Engineer: An arginine lies beside a patch of hydrophobic strand residues on our target, a Rieske domain-containing protein from Pseudomonadota.

The target is: MSQLPETGSLAIQAHGKSILICRSGDNFHAIANRCSHQQQPLEGGHVRGRFIACPFHGVRFDLQTGIPLGALTKIAIDVYPLRIVGERIEVADLSPG

Our first template, a 63-residue minibinder, is: MNWVSFKVEPKIVERDGKKYLAEFIFDENGKYLGIIAFEIAEDGYATPATRKAEEKFVKENLQ

Computed backbone of the complex, before any changes:
């Protein structure tokens, strides 16, 4: 209840890493909880439409592709497979390798 | 693929005269992990600012 601000995301631990679950409109997204600009957490950043803004320097990442906007970084963040199964969401790792 | 499963329990909550879609997230063992929430516009959709910002960005950068 203490996190009823308008962020639209929650960091979770899965697959040995911190993954940020984001809600935008009718969709959920799973992305790395780390901005590629200076490796700061993305948790607490604002979700606006198809983007999340890093809370430190405002780098925006596309929630579907992980691709950043602007010039501060060109390095995409990981986007994890996510599916909705009934009343559950399920998240997979990208590289079981 | 190995899928990790989370339960999502959605509720509409009111706080300070505003309505929010609050989605309570639980791990596969039923442990509460936290909440994903955002304000709902009067028509039940995302706030107009969120929709307008997305449309503007798409028009300026992704067309």
């Amino acid at each position: 209840m203490s996190q009823l601000p308008e962020t639209g995301s929650l960091a979770i631990q899965a697959h040995g890493k911190s993954i940020l679950i984001c809600r935008s409109g009718d969709n959920f997204h799973a992305i790395a909880n780390r901005c590629s600009h200076q490796q700061q957490p993305l948790e607490g950043g604002h979700v606006r439409g198809r983007f999340i803004a890093c809370p430190f320097h405002g780098v925006r990442f596309d929630l579907q592709t992980g691709i950043p906007l602007g010039a501060l970084t060109k390095i995409a963040i990981d986007v994890y497979p996510l599916r909705i199964v009934g009343e559950r969401i399920e998240v997979a790792d990208l590289s079981p390798g | 693929m190995n899928w990790v499963s989370f339960k999502v329990e959605p509720k509409i909550v009111e706080r300070d005269g505003k309505k929010y879609l609050a989605e309570f997230i639980f791990d596969e063992n039923g442990k509460y992990l936290g909440i994903i929430a955002f304000e709902i516009a009067e028509d039940g959709y995302a706030t107009p600012a969120t929709r307008k910002a997305e449309e503007k960005f798409v028009k300026e950068n992704l067309q």

Analyst: All structures and binding effects here are predictions, not measurements, and may be mistaken. The binder's first strand pairs with the backbone of target Glu87, Ile89 and Val91, while its next two strands reach Leu10 and that arginine, Arg23. Changed residues are always the binder's, and their partners the target's.

Engineer: What does Leu33Trp+Ile36Met+Leu62Ile do? Ile36 rests on Gly8, Ser9, Leu10 and Ile21, Leu33 grazes Leu10 and Ile12, and Leu62 has no steady partner.

Analyst: Predicted binding is reduced, and the binder cannot be placed reliably. The longer or bulkier side chains may fit poorly around Leu10.

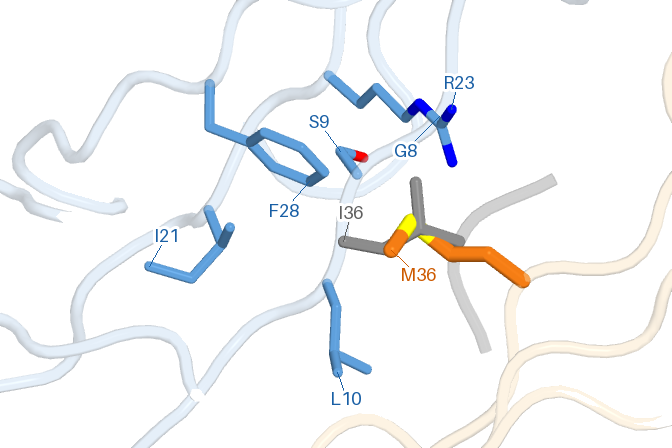
Ile36Met near target Leu10 and Ile21, with the old side chain gray, the new one orange and target residues blue. Here and below, any dashes link polar atoms that lie close in one sampled model; the text goes by what most predictions agree on, which may be fewer bonds.

Engineer: And Val8Leu+Arg15Ala+Glu23Ile+Glu54Gln? Val8 touches Ile89, Arg15 touches Leu4, and Glu23 forms a salt bridge with Arg23.

Analyst: Predicted binding is essentially unchanged, so the template stays. Leu8 and Ile23 both reach target Phe28, perhaps offsetting the lost salt bridge and Leu4 contact.

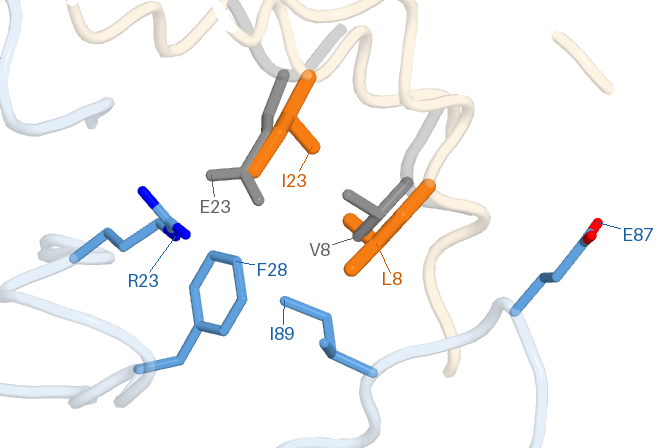
Val8Leu+Glu23Ile with target Arg23, Phe28 and Ile89.

Engineer: What about Val8His+Leu21Asp+Glu28Gln? Val8 pairs with Glu87, while Leu21 and Glu28 skim Arg23 and Arg88, respectively.

Analyst: It roughly ties by the score and is not kept. His8 hydrogen-bonds to the target's Gly86 backbone. Asp21 gains a salt bridge to Arg23 as binder Glu23 loses its own, possibly an even trade.

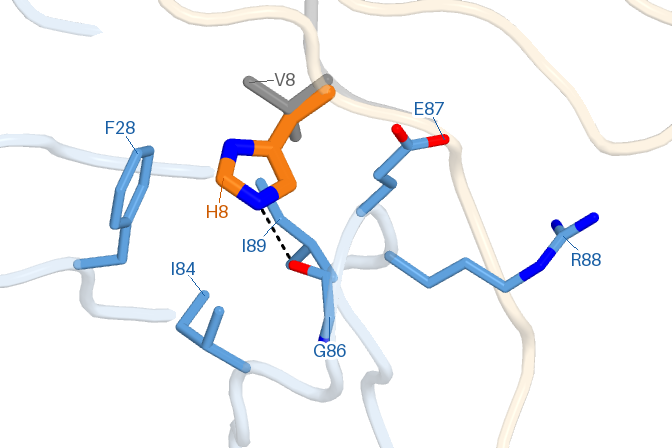
Val8His with target Gly86, Glu87, Arg88 and Ile89.

Engineer: How does Met1Ser+Trp3Tyr+Glu23Asp fare? Met1 touches Pro81 and Ala92, Trp3 covers Pro81 to Arg83 and Glu90 to Ala92, and Glu23 pairs with Arg23.

Analyst: It is predicted to bind more tightly and becomes the template. Ser1 has no steady contact, and Tyr3 retains Arg83 and Glu90 to Ala92. Asp23 keeps the salt bridge and also nestles against Arg23. The smaller ring or shorter acid may fit better, but neither is isolated.

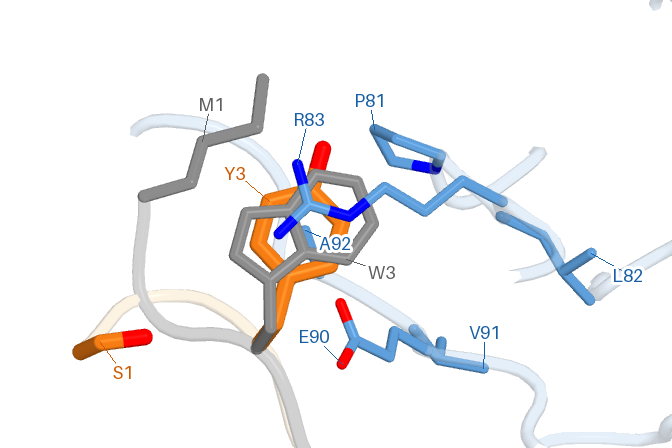
Met1Ser+Trp3Tyr with target Pro81, Arg83, Glu90 and Ala92.

Engineer: Consider Tyr3Asp+Ser5Asp+Leu21Phe+Ile36Asn. Tyr3 lies against Glu90, Ser5 hydrogen-bonds to Arg88, Leu21 meets Arg23, and Ile36 covers Leu10.

Analyst: Expect a far weaker binder, with no dependable placement. Asp3 may repel Glu90, and polar Asn36 probably suits the hydrophobic patch poorly.

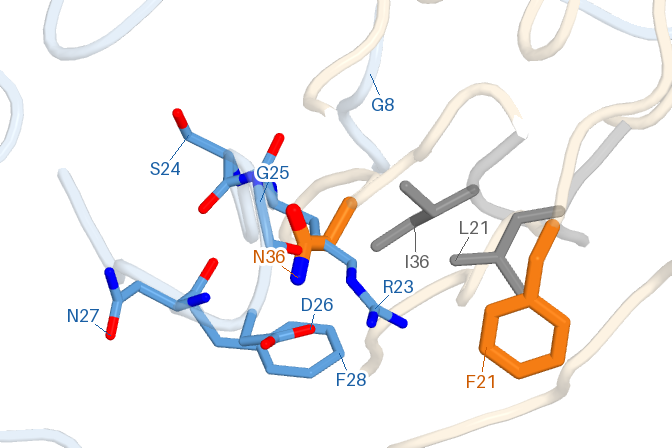
Leu21Phe+Ile36Asn laid onto the template's pose, near target Gly8, Arg23 and Phe28.

Engineer: And Phe6Tyr+Lys7Glu+Arg15Lys+Glu39Thr? Phe6 sits among Ile12, Ile89 and Val91, Lys7 salt-bridges Glu87, Arg15 contacts Ser2 and Leu4, and Glu39 is near like-charged Glu6.

Analyst: The combination is predicted to diminish binding. The binder shifts, and although Tyr6 keeps the ring's partners, the Glu87 bridge and position 15's contacts disappear. A hydroxyl among hydrophobic groups, or an acid near Glu87, could be costly.

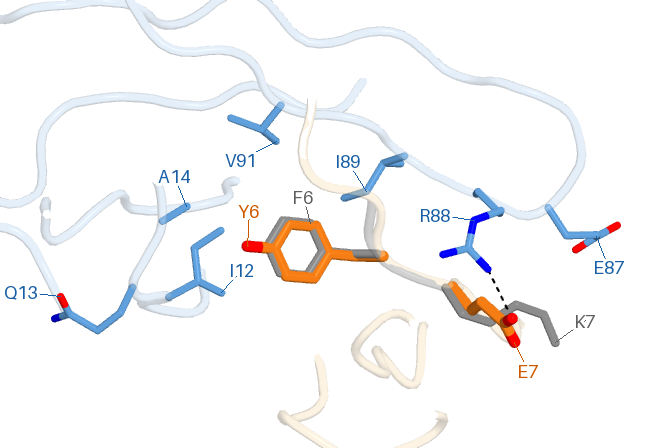
Phe6Tyr+Lys7Glu with target Ile12, Glu87, Arg88 and Ile89.

Engineer: What of Phe6Lys+Glu54Tyr+Phe57Tyr? Phe6 occupies that same patch, Glu54 touches Gly49, and Phe57 brushes Arg60.

Analyst: Predicted binding is greatly reduced. In a shifted pose, Lys6 keeps its backbone bond and Ile12 contact but loses packing against Ile89 and Val91. That patch probably tolerates a charge badly.

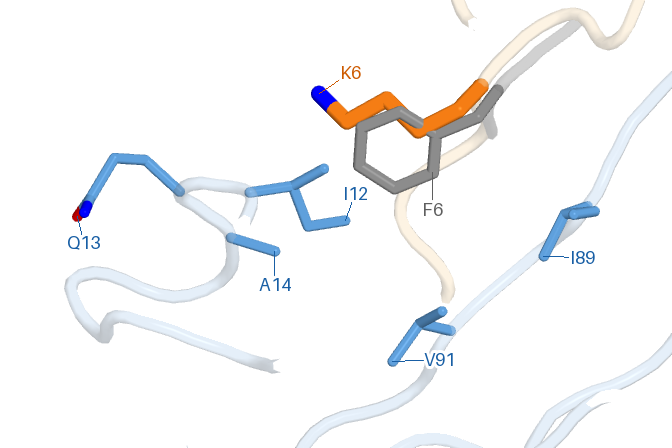
Phe6Lys with target Ile12, Ile89 and Val91.

Engineer: How about Tyr3Asp+Phe6Leu+Leu33Met? Both rings touch Val91 and its neighbors, while Leu33 only skims Leu10 and Ile12.

Analyst: That design is inferior by the score. The binder moves, with Asp3 packing only against Ala92, Leu6 trading Ile12 and Val91 for Ile21, and Met33 reaching Ile12. New backbone bonds to target His15 and Leu94 apparently cannot make up for the rings.

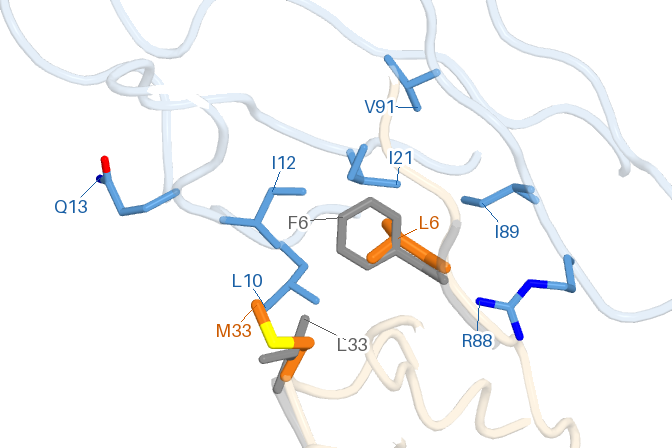
Phe6Leu+Leu33Met with target Ile12, Ile21 and Ile89.

Engineer: What happens with Asn2Pro+Lys7Leu+Pro10Thr+Ala53Glu? Lys7 bridges to Glu87 and touches Arg88, and the others make faint contact at most.

Analyst: Predicted binding is improved, making this the template. Leu7 keeps Arg88 without the salt bridge. The pose shifts, bringing binder Phe38, Ala46 and Pro48 against target Thr7, Pro5 and Glu6, respectively. Those contacts may help, as may removing a proline from the strand.

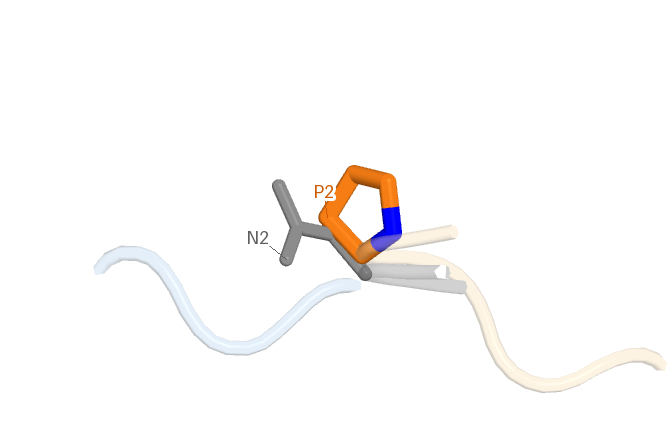
Asn2Pro, with no target residue near enough to draw.

Engineer: And Tyr3Trp+Leu7Lys+Asp23Ala+Phe38Pro? Tyr3 meets Arg83 and Glu90, Leu7 meets Arg88, and Asp23 and Phe38 both engage Arg23.

Analyst: It is predicted to bind far more weakly. The pose shifts, and Trp3 adds Pro81 and Leu82, but Ala23 and Pro38 largely release Arg23. Proline may also distort the third strand.

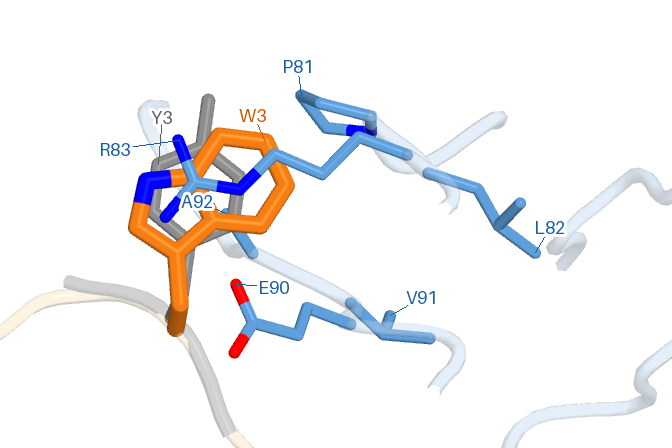
Tyr3Trp with target Pro81, Leu82, Arg83 and Glu90.

Engineer: Take Leu7Asp+Asp23Arg+Glu28Asp+Leu33Trp. Leu7 touches Arg88, Asp23 contacts Arg23 and Phe28, and the other two only graze the target.

Analyst: This is far inferior by the score, and its position on the target is uncertain. The binder's new arginine would face target Arg23, so repulsion is a plausible contributor.

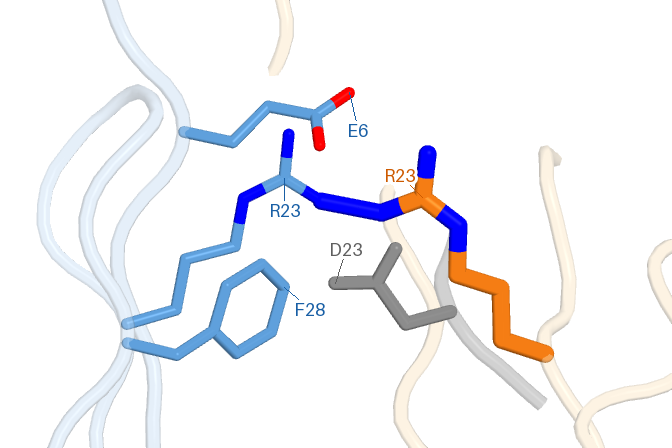
Asp23Arg with target Glu6, Arg23 and Phe28.

Engineer: What about Ser5Asn+Ile25Arg+Ile36Glu? Ser5 bonds to Arg88, and both isoleucines lean on Leu10.

Analyst: Predicted binding falls steeply, and no trustworthy arrangement emerges. Burying charged groups against Leu10 is probably unfavorable, since they must shed water.

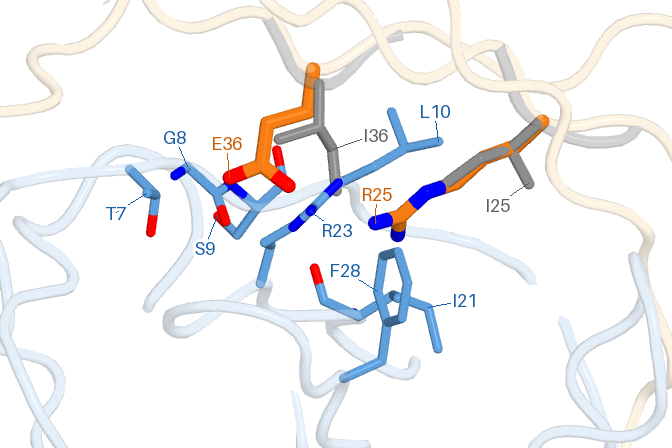
Ile25Arg+Ile36Glu laid onto the template's pose, near target Leu10, Ile21 and Arg23.

Engineer: And Glu9Val+Arg15Met+Asp43Asn+Tyr45Ala? Tyr45 brushes Gln3 and Pro5, and the rest have no steady partners in this template.

Analyst: These changes are predicted to boost binding, and the design becomes the template. None of the new residues steadily touches the target, so the contacts do not explain the gain.

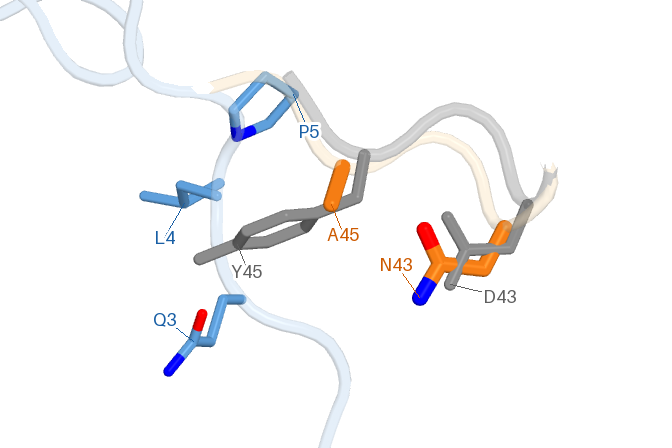
Asp43Asn+Tyr45Ala with target Gln3, Leu4 and Pro5.

Engineer: How does Leu7Arg+Tyr32Phe+Phe38Ala compare? Leu7 touches Glu87 and Arg88, Phe38 touches Thr7 and Arg23, and Tyr32 lacks a partner.

Analyst: It is expected to be a weaker binder. Arg7 forms a salt bridge with Glu87, but Ala38 no longer reaches Arg23, and binder Thr47 loses a backbone bond to Glu6. Those losses may outweigh the bridge.

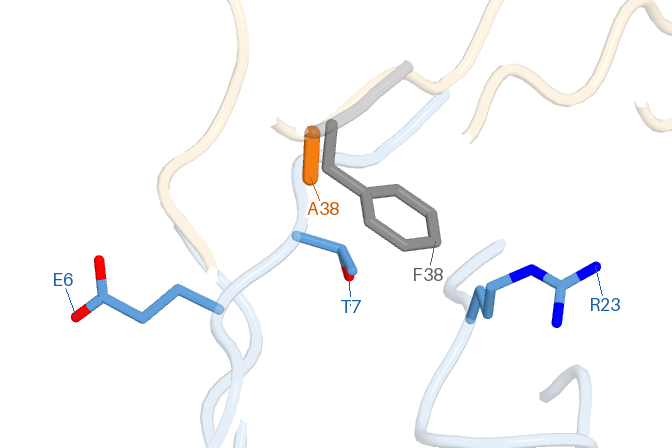
Phe38Ala with target Glu6, Thr7 and Arg23.

Engineer: Consider Ser1Glu+Tyr3Arg+Asp23Trp+Ile25Met. Ser1 grazes Asp93, Tyr3 spans Arg83 and Glu90, Asp23 bridges to Arg23, and Ile25 touches Leu10.

Analyst: Predicted binding is much reduced, leaving the placement unresolved. Trp23 cannot form the salt bridge and may crowd the site, while Arg3 may repel Arg83.

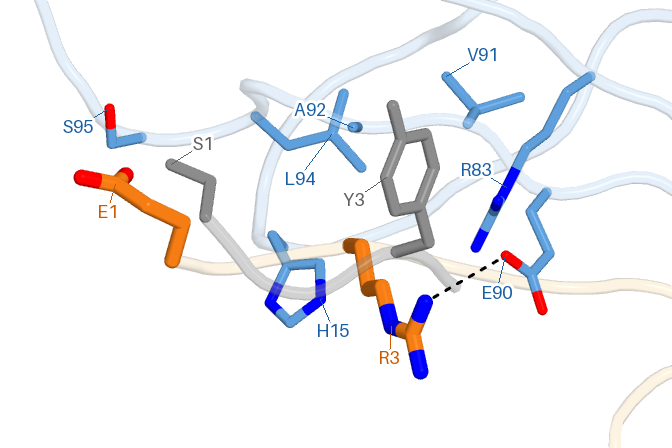
Ser1Glu+Tyr3Arg with target His15, Arg83 and Glu90.

Engineer: What does Ser1Met+Tyr3Trp+Ala46Val do? Ser1 and Tyr3 sit as before, while Ala46 touches Pro5 and shares a backbone bond with Glu6.

Analyst: It is expected to be a much weaker binder. Trp3 adds Leu82, but Val46 loses steady contact, and binder Thr47 also loses its bond to Glu6. Branched valine may disrupt that pairing, though the other changes could contribute.

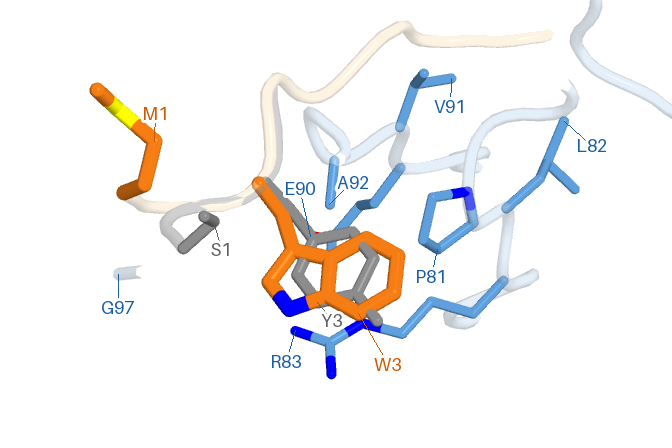
Ser1Met+Tyr3Trp with target Pro81, Leu82, Arg83 and Ala92.

Engineer: Which design is best overall?

Analyst: The one combining Met1Ser+Trp3Tyr+Glu23Asp, Asn2Pro+Lys7Leu+Pro10Thr+Ala53Glu and Glu9Val+Arg15Met+Asp43Asn+Tyr45Ala. It is predicted to bind far more tightly than the start, with a confidently modelled interface.

Its sequence is: SPYVSFLVVTKIVEMDGKKYLADFIFDENGKYLGIIAFEIAENGAATPATRKEEEKFVKENLQ

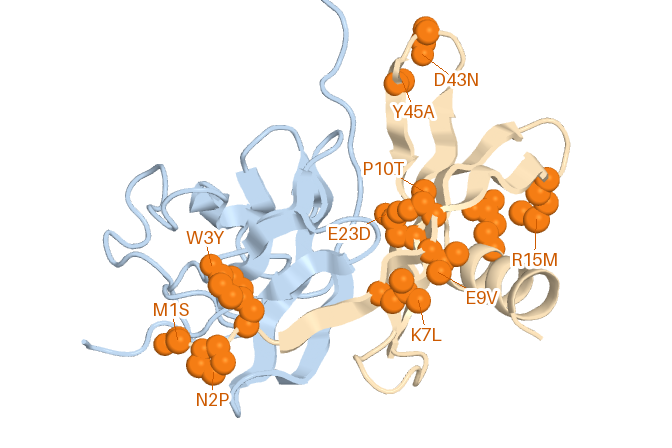
The final complex, with the target pale blue, the binder pale orange and side chains that differ from the start as orange spheres.

Engineer: So what does this target want from a binder?

Analyst: The predictions favor backbone pairing in two places: binder Val4, Phe6 and Val8 with target Val91, Ile89 and Glu87, and binder Ala46 and Thr47 with target Glu6. Along the first stretch, they favor tyrosine at binder position 3, serine at 5 to hydrogen-bond with Arg88, phenylalanine at 6 for the hydrophobic patch, and leucine at 7, where a salt bridge seems dispensable. Isoleucines at 25 and 36 cover target Leu10, while Leu21, Phe38 and the short acid Asp23 surround target Arg23.

They disfavor charges at binder positions 3, 6, 25 and 36, arginine or tryptophan at 23, loss of the ring at 38, and valine at 46. Tryptophan at 3 touches more of the target without evident benefit. Because the changes always come in groups, each of these preferences remains an inference.